# Nanobody recognition of a DUF1580 domain-containing protein

The target was a DUF1580 domain-containing protein from Planctomycetota.

Target sequence: MLTVSPGDVLLPVPTAVEKAIGYRPHPTTCTRWTRHGVRGVKLETVVVGGRPRTTEAAVIAFVEAQTANADAPQSDI

Starting nanobody, numbered sequentially along the chain: QLQLVESGGGLVQAGGSMRLSCAASRNVYYSMVAWHRQAPGKQRELVAKIVKETPYYADSVKGRFTISRDNTKNTVYLQMNSLKVEDTAVYYCAARFVLGEQPYWGQGTQVTVSS

Co-folded model of the target and the binder:
Amino acid sequence: MLTVSPGDVLLPVPTAVEKAIGYRPHPTTCTRWTRHGVRGVKLETVVVGGRPRTTEAAVIAFVEAQTANADAPQSDI
Amino acid sequence: QLQLVESGGGLVQAGGSMRLSCAASRNVYYSMVAWHRQAPGKQRELVAKIVKETPYYADSVKGRFTISRDNTKNTVYLQMNSLKVEDTAVYYCAARFVLGEQPYWGQGTQVTVSS
């Protein structure tokens, strides 16, 4: 369930990701992150006008959950 | 796409210090950033990484090397102190935003430690 705080802007998913972290994902990546998730965490959205929307804050939380779920000594990078 | 450019390598005497920089073309604050190195004839190995605000170090460099980031400059640093001949290698910067995506790699910078 997407939480929207004062000052948040609902944006198309690729736009929100690009503004938050500087990377614009392909549509198939957006589908994977929002519908299936990564390591049990989904990028949260709300449907506006039939299209998924999210916030920069939600993108940041999604990315931060990736690092919290992966032990740093065991993360492959 | 993200570009990473390493700099700061060169020749240094054993016991000396050197700072490497990894300049990113975009904001990398939320990425996982690492330094790897590869000596001639050896496999590439992790040297240090930073996950959010938490650094991690290979045992061979712990206490001598410090990884840090300056997010206002989109730059990650590796401060190398008490350098040893075995630290001689090409040092690579890598970054990844989300698990399961391919990392971005820099071209590397040579560090040579002479005795």

All structures and binding outcomes described here were predicted by computer rather than measured.

## The contacts with target Ile77 and Ile21

The M32L mutant was compared with the starting nanobody, the first working design, and its predicted binding was judged equivalent. In the binder's CDR1, Met32 only grazed Ile77, the last residue of the target chain, whereas leucine packed against it. Nearby, binder Arg96 exchanged a hydrogen bond to the backbone of target Asp76 for a salt bridge with that residue. These adjustments brought no net advantage, and methionine stayed.

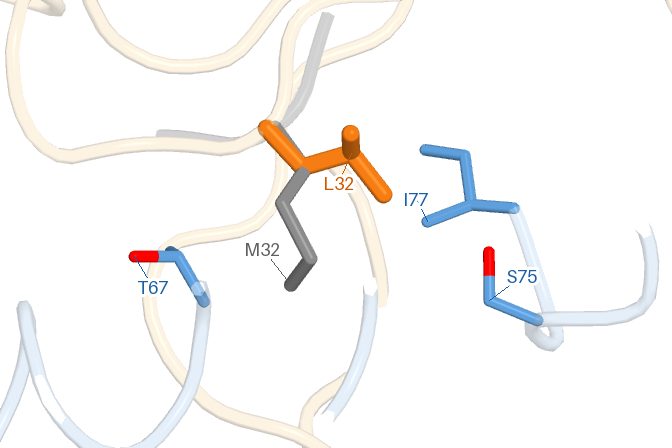
M32L beside target Thr67, Ser75 and Ile77, with the old side chain in gray, the new one in orange and target residues in blue. These views use one predicted model apiece and draw its polar contacts as dashes; the text follows the consensus of the predictions, so the two can differ.

The computed effect of F97Y on binding was neutral. Phe97, in the binder's CDR3, lay against target Ile21. Tyrosine preserved that contact and also reached target Tyr23. Either aromatic ring apparently covered the nonpolar isoleucine well enough, and the working design kept phenylalanine.

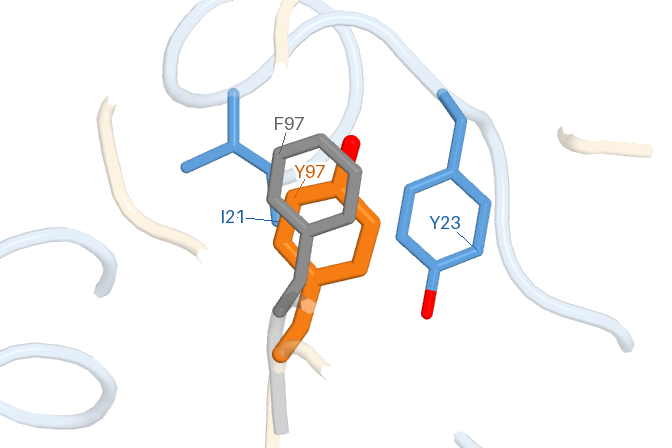
F97Y with target Ile21 and Tyr23.

## CDR3 between the target's tail and helices

With R96H, the complex was expected to form less readily. Binder Arg96 had packed against Asp76 and Ile77 in the target's tail and hydrogen-bonded to the Asp76 backbone. The histidine mutant could not be placed reliably on the target and was set aside. Histidine is shorter and usually uncharged, so it may have lacked the reach or charge to engage this acidic segment.

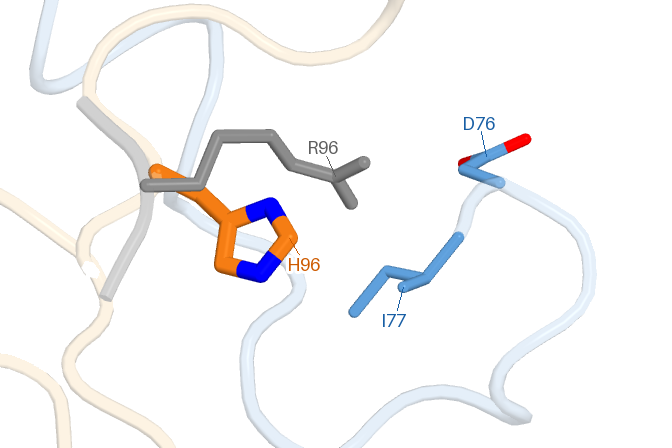
R96H with target Asp76 and Ile77.

For V98I, the modelled interface bound worse. Binder Val98 sat among target Trp33, Val38, Phe62 and Gln66, a largely hydrophobic group. Isoleucine offered similar chemistry with one more carbon, yet no dependable bound arrangement emerged. This suggested that space was limited, and valine was retained.

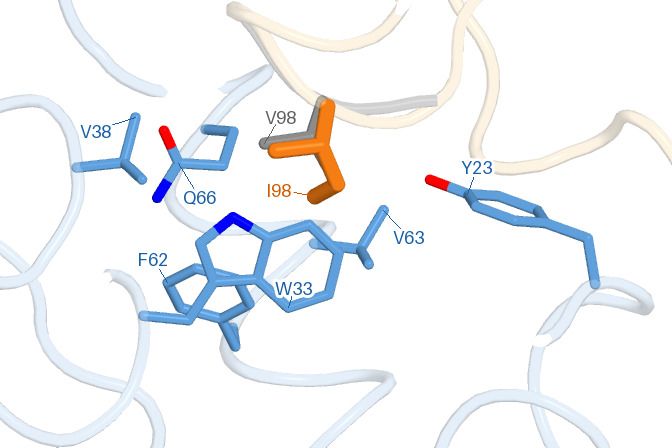
V98I among target Tyr23, Trp33, Val38, Phe62, Val63 and Gln66.

When L99M was tried, predicted binding held steady. Leucine and methionine at this CDR3 position both rested against target Arg39 and Gln66, so the site seemed to accept a branched or an unbranched nonpolar chain. Binder Arg96 gained a salt bridge with target Asp76, again without evident benefit, and Leu99 remained.

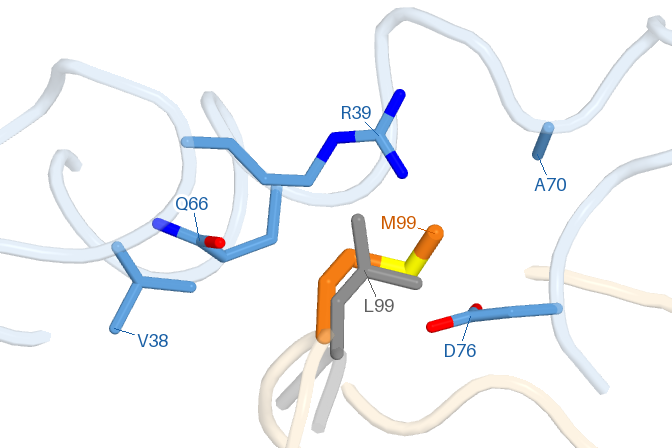
L99M near target Val38, Arg39, Gln66, Ala70 and Asp76.

Set against the working design, the V98H mutant was judged worse in predicted binding. It put a larger, polar ring where the binder's valine had met target Trp33, Val38, Phe62 and Gln66, and it yielded no trustworthy complex. Crowding would account for both this result and that of isoleucine, with polarity a possible further cost here. The mutation was dropped.

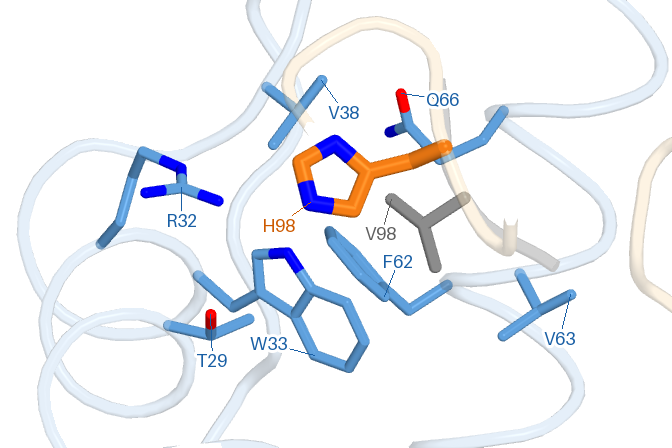
V98H with surrounding target residues, including Trp33, Val38, Phe62 and Gln66.

R96T had an unfavorable effect on computed binding and was not kept. With threonine replacing the arginine that had held target Asp76 and Ile77, the binder's placement became uncertain. Threonine can form hydrogen bonds, but only close to its own backbone. As with histidine, the loss of length or positive charge was a plausible cause.

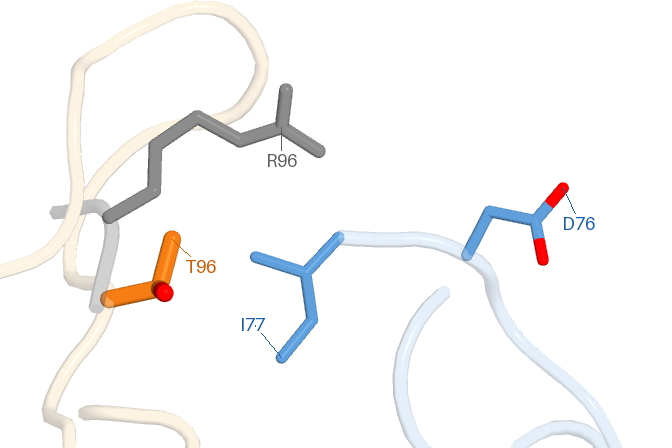
R96T with target Asp76 and Ile77.

## Around target Tyr23, Ile77 and Arg32

With Y104I, the complex was predicted to form about as readily as before. Tyr104, at the end of the binder's CDR3, merely brushed target Tyr23, and isoleucine made no persistent contact with the target. So marginal a contact seemed to contribute little, and the working design was left unchanged.

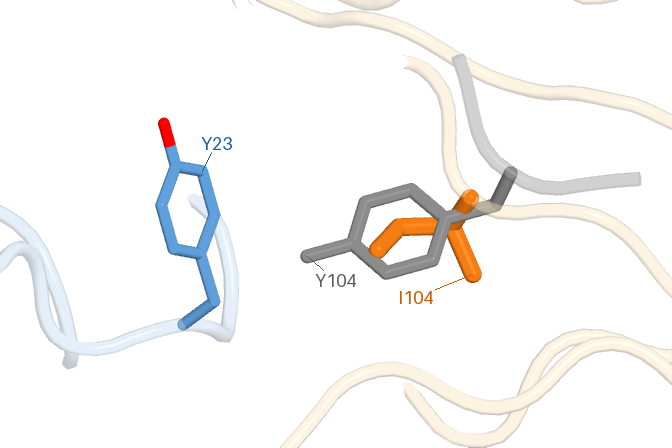
Y104I with target Tyr23.

The A34S mutant bound worse in the model. Ala34, in the binder's CDR1, had presented its methyl group to target Ile77, and serine left the binding geometry unresolved. A hydroxyl group is costly to bury without a hydrogen-bond partner, which may explain why so small a change mattered beside a nonpolar side chain. Alanine was retained.

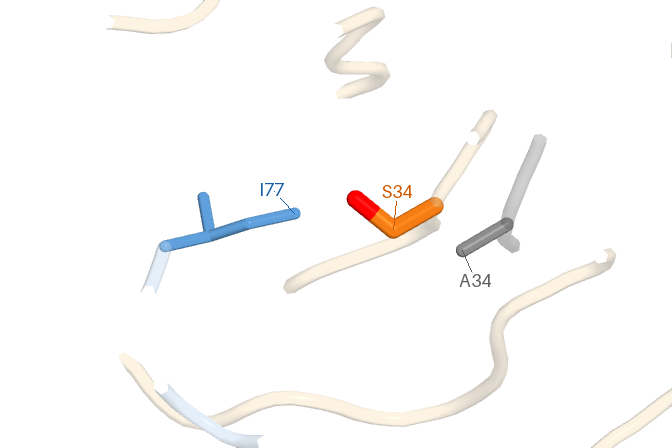
A34S with target Ile77.

On trying E101D, predicted binding rose, and this mutant became the working design. Glu101 in CDR3 had formed a salt bridge with target Arg32, whereas the shorter aspartate had no lasting target contact. Elsewhere, binder Tyr30 gained packing against target Val63 and a hydrogen bond to Glu64, and binder Ala94 met target Ile77. Binder Arg96 lost its hydrogen bond to the target's Asp76 backbone, while binder Val98 left target Trp33 and Val38. The contacts at position 101 did not explain the gain, which may have come from this wider rearrangement.

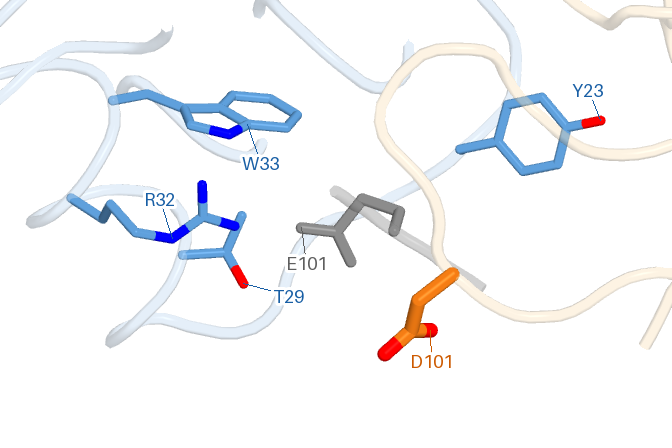
E101D near target Tyr23, Thr29, Arg32 and Trp33.

## The target helix bearing Glu64 and Thr67

The Y30R mutant was assessed against the new working design, and its predicted binding was poorer. Tyr30, in CDR1, had spread across target Ile21, Ile60, Val63 and Glu64, hydrogen-bonding to the last. Although arginine could in principle pair with the glutamate, no convincing complex was obtained. The mostly nonpolar patch probably suited an aromatic ring better than a charged group, and tyrosine stayed.

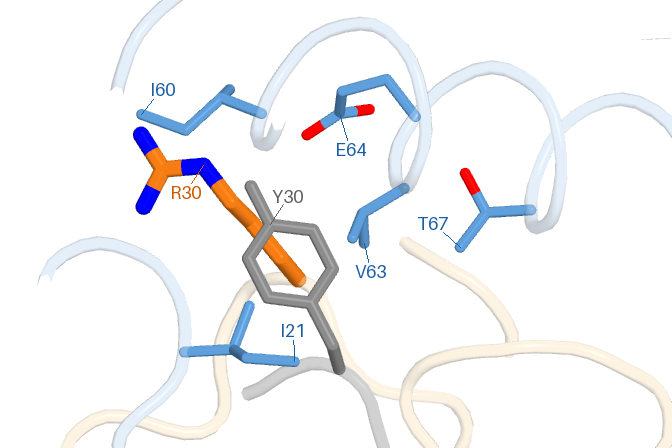
Y30R with target Ile21, Ile60, Val63, Glu64 and Thr67.

K52R had essentially no effect on computed binding. Lys52, in the binder's CDR2, already made a salt bridge with target Glu64. Arginine maintained it and added packing against target Glu64 and Thr67. The shared positive charge appeared to matter more than the extra surface, and lysine was kept.

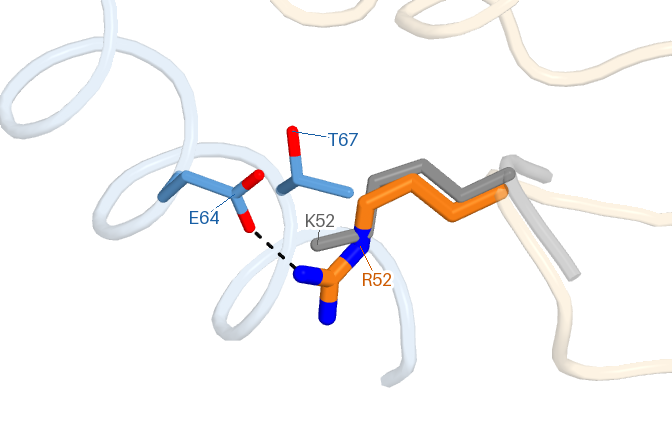
K52R with target Glu64 and Thr67.

Once the binder carried V51R, the complex was expected to form more readily. In the working design, Val51 of CDR2 made only glancing contact with target Thr67. Arginine packed against that threonine and reached target Glu64 to form a salt bridge. The binder also shifted on the target: its Asn27 gained a hydrogen bond to the backbone of target Ala20, while its Tyr30 lost the Val63 packing and the Glu64 hydrogen bond. A long, positive side chain plausibly suited this acidic spot, though its contribution could not be separated from the shift. V51R was carried forward.

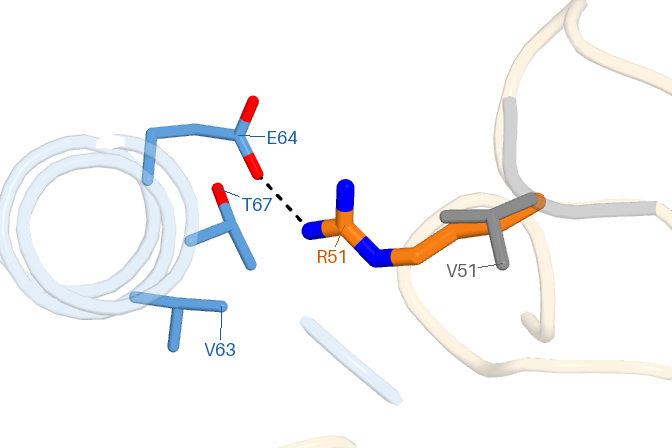
V51R with target Val63, Glu64 and Thr67, the old binder superimposed on the new pose.

## CDR3 and CDR2 across target Ile21, Tyr23 and the helix

For V98P, the modelled interface bound better, and the mutation joined the working design. By this stage binder Val98 lay against target Val63 and Thr67. Proline kept Val63 and touched target Ile21 in place of Thr67. Unlike isoleucine and histidine, proline adds no bulk relative to valine, and its ring restricts the backbone, so it may have steadied the loop against this nonpolar surface. Those larger residues, however, had been tested before the interface rearranged.

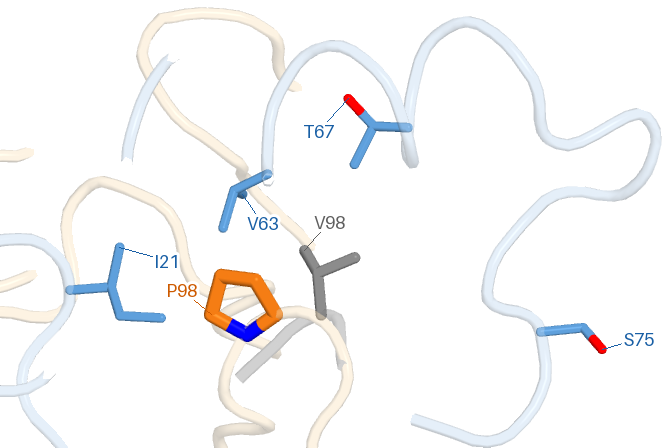
V98P near target Ile21, Val63, Thr67 and Ser75.

When K52F was tried, predicted binding fell sharply. Binder Lys52 had packed against target Glu64 and formed a salt bridge with it, whereas phenylalanine scarcely reached target Thr67. The salt bridge from binder Arg51 to Glu64 also disappeared, as did the hydrogen bond from binder Asn27 to target Ala20. Since arginine had been tolerated here, a positive residue at position 52 seemed to support contacts beyond its own. Lysine remained.

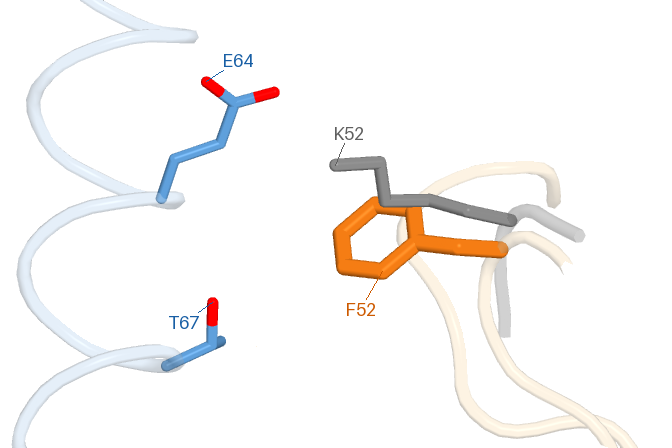
K52F with target Glu64 and Thr67.

Compared with the working design, the G100Q mutant was judged better in predicted binding. Gly100, in CDR3, had no stable contact with the target, while glutamine lay against target Tyr23. No other contacts were seen to change, so the gain probably came from supplying a side chain to meet that aromatic residue. The mutation was adopted.

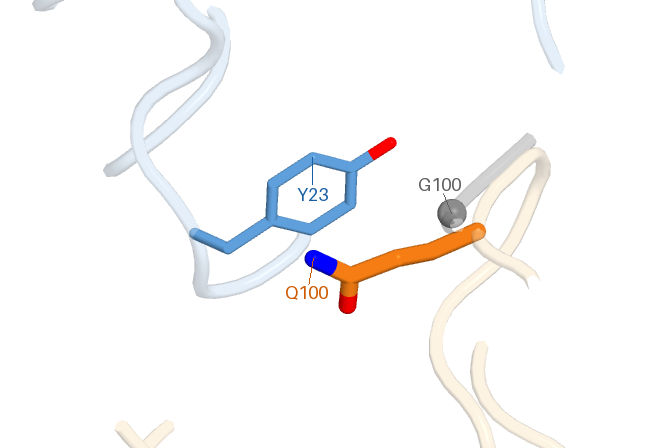
G100Q with target Tyr23.

## The interface as a whole

The best design of the series combined V51R, V98P, G100Q and E101D. It was predicted to bind far better than the starting nanobody, and its interface was modelled with confidence.

Final sequence: QLQLVESGGGLVQAGGSMRLSCAASRNVYYSMVAWHRQAPGKQRELVAKIRKETPYYADSVKGRFTISRDNTKNTVYLQMNSLKVEDTAVYYCAARFPLQDQPYWGQGTQVTVSS

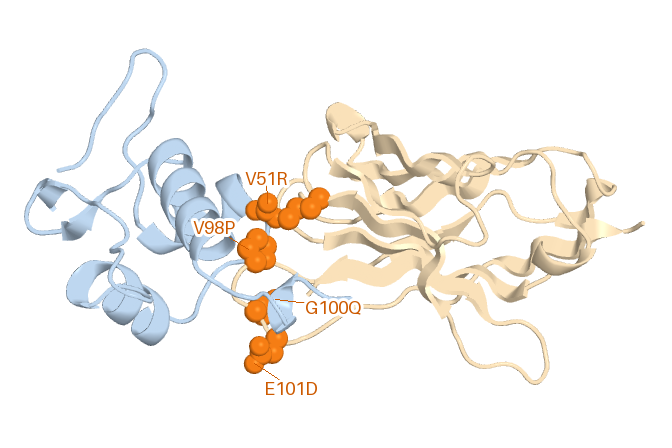
The final complex, with the target in pale blue, the binder in pale orange and side chains that differ from the start as orange spheres.

The predictions favored long, positive side chains at binder positions 51 and 52, both paired with target Glu64. Beside them, they favored nonpolar cover for the surface around target Ile21, supplied by aromatic residues at binder positions 30 and 97 and a compact proline at 98. Binder Leu99 ended up against target Trp33, Phe62 and Gln66, and glutamine was preferred to glycine at 100, facing target Tyr23. At binder position 101, aspartate was preferred even at the cost of a salt bridge.

Target Ile77 was held by binder Met32 and Ala94, with a hydrogen bond to its backbone from framework His36. Binder Arg26 and Asn27 hydrogen-bonded to the target backbone at Gly22 and Ala20, and Arg26 also paired with target Glu18. Of these binder positions, only 32 was varied.

The predictions disfavored phenylalanine in place of the positive charge at binder position 52 most strongly. They also argued against arginine at 30, serine at 34 and larger side chains at 98. Shorter replacements for Arg96 were unfavorable in the starting interface, although that residue was not among the final contacts.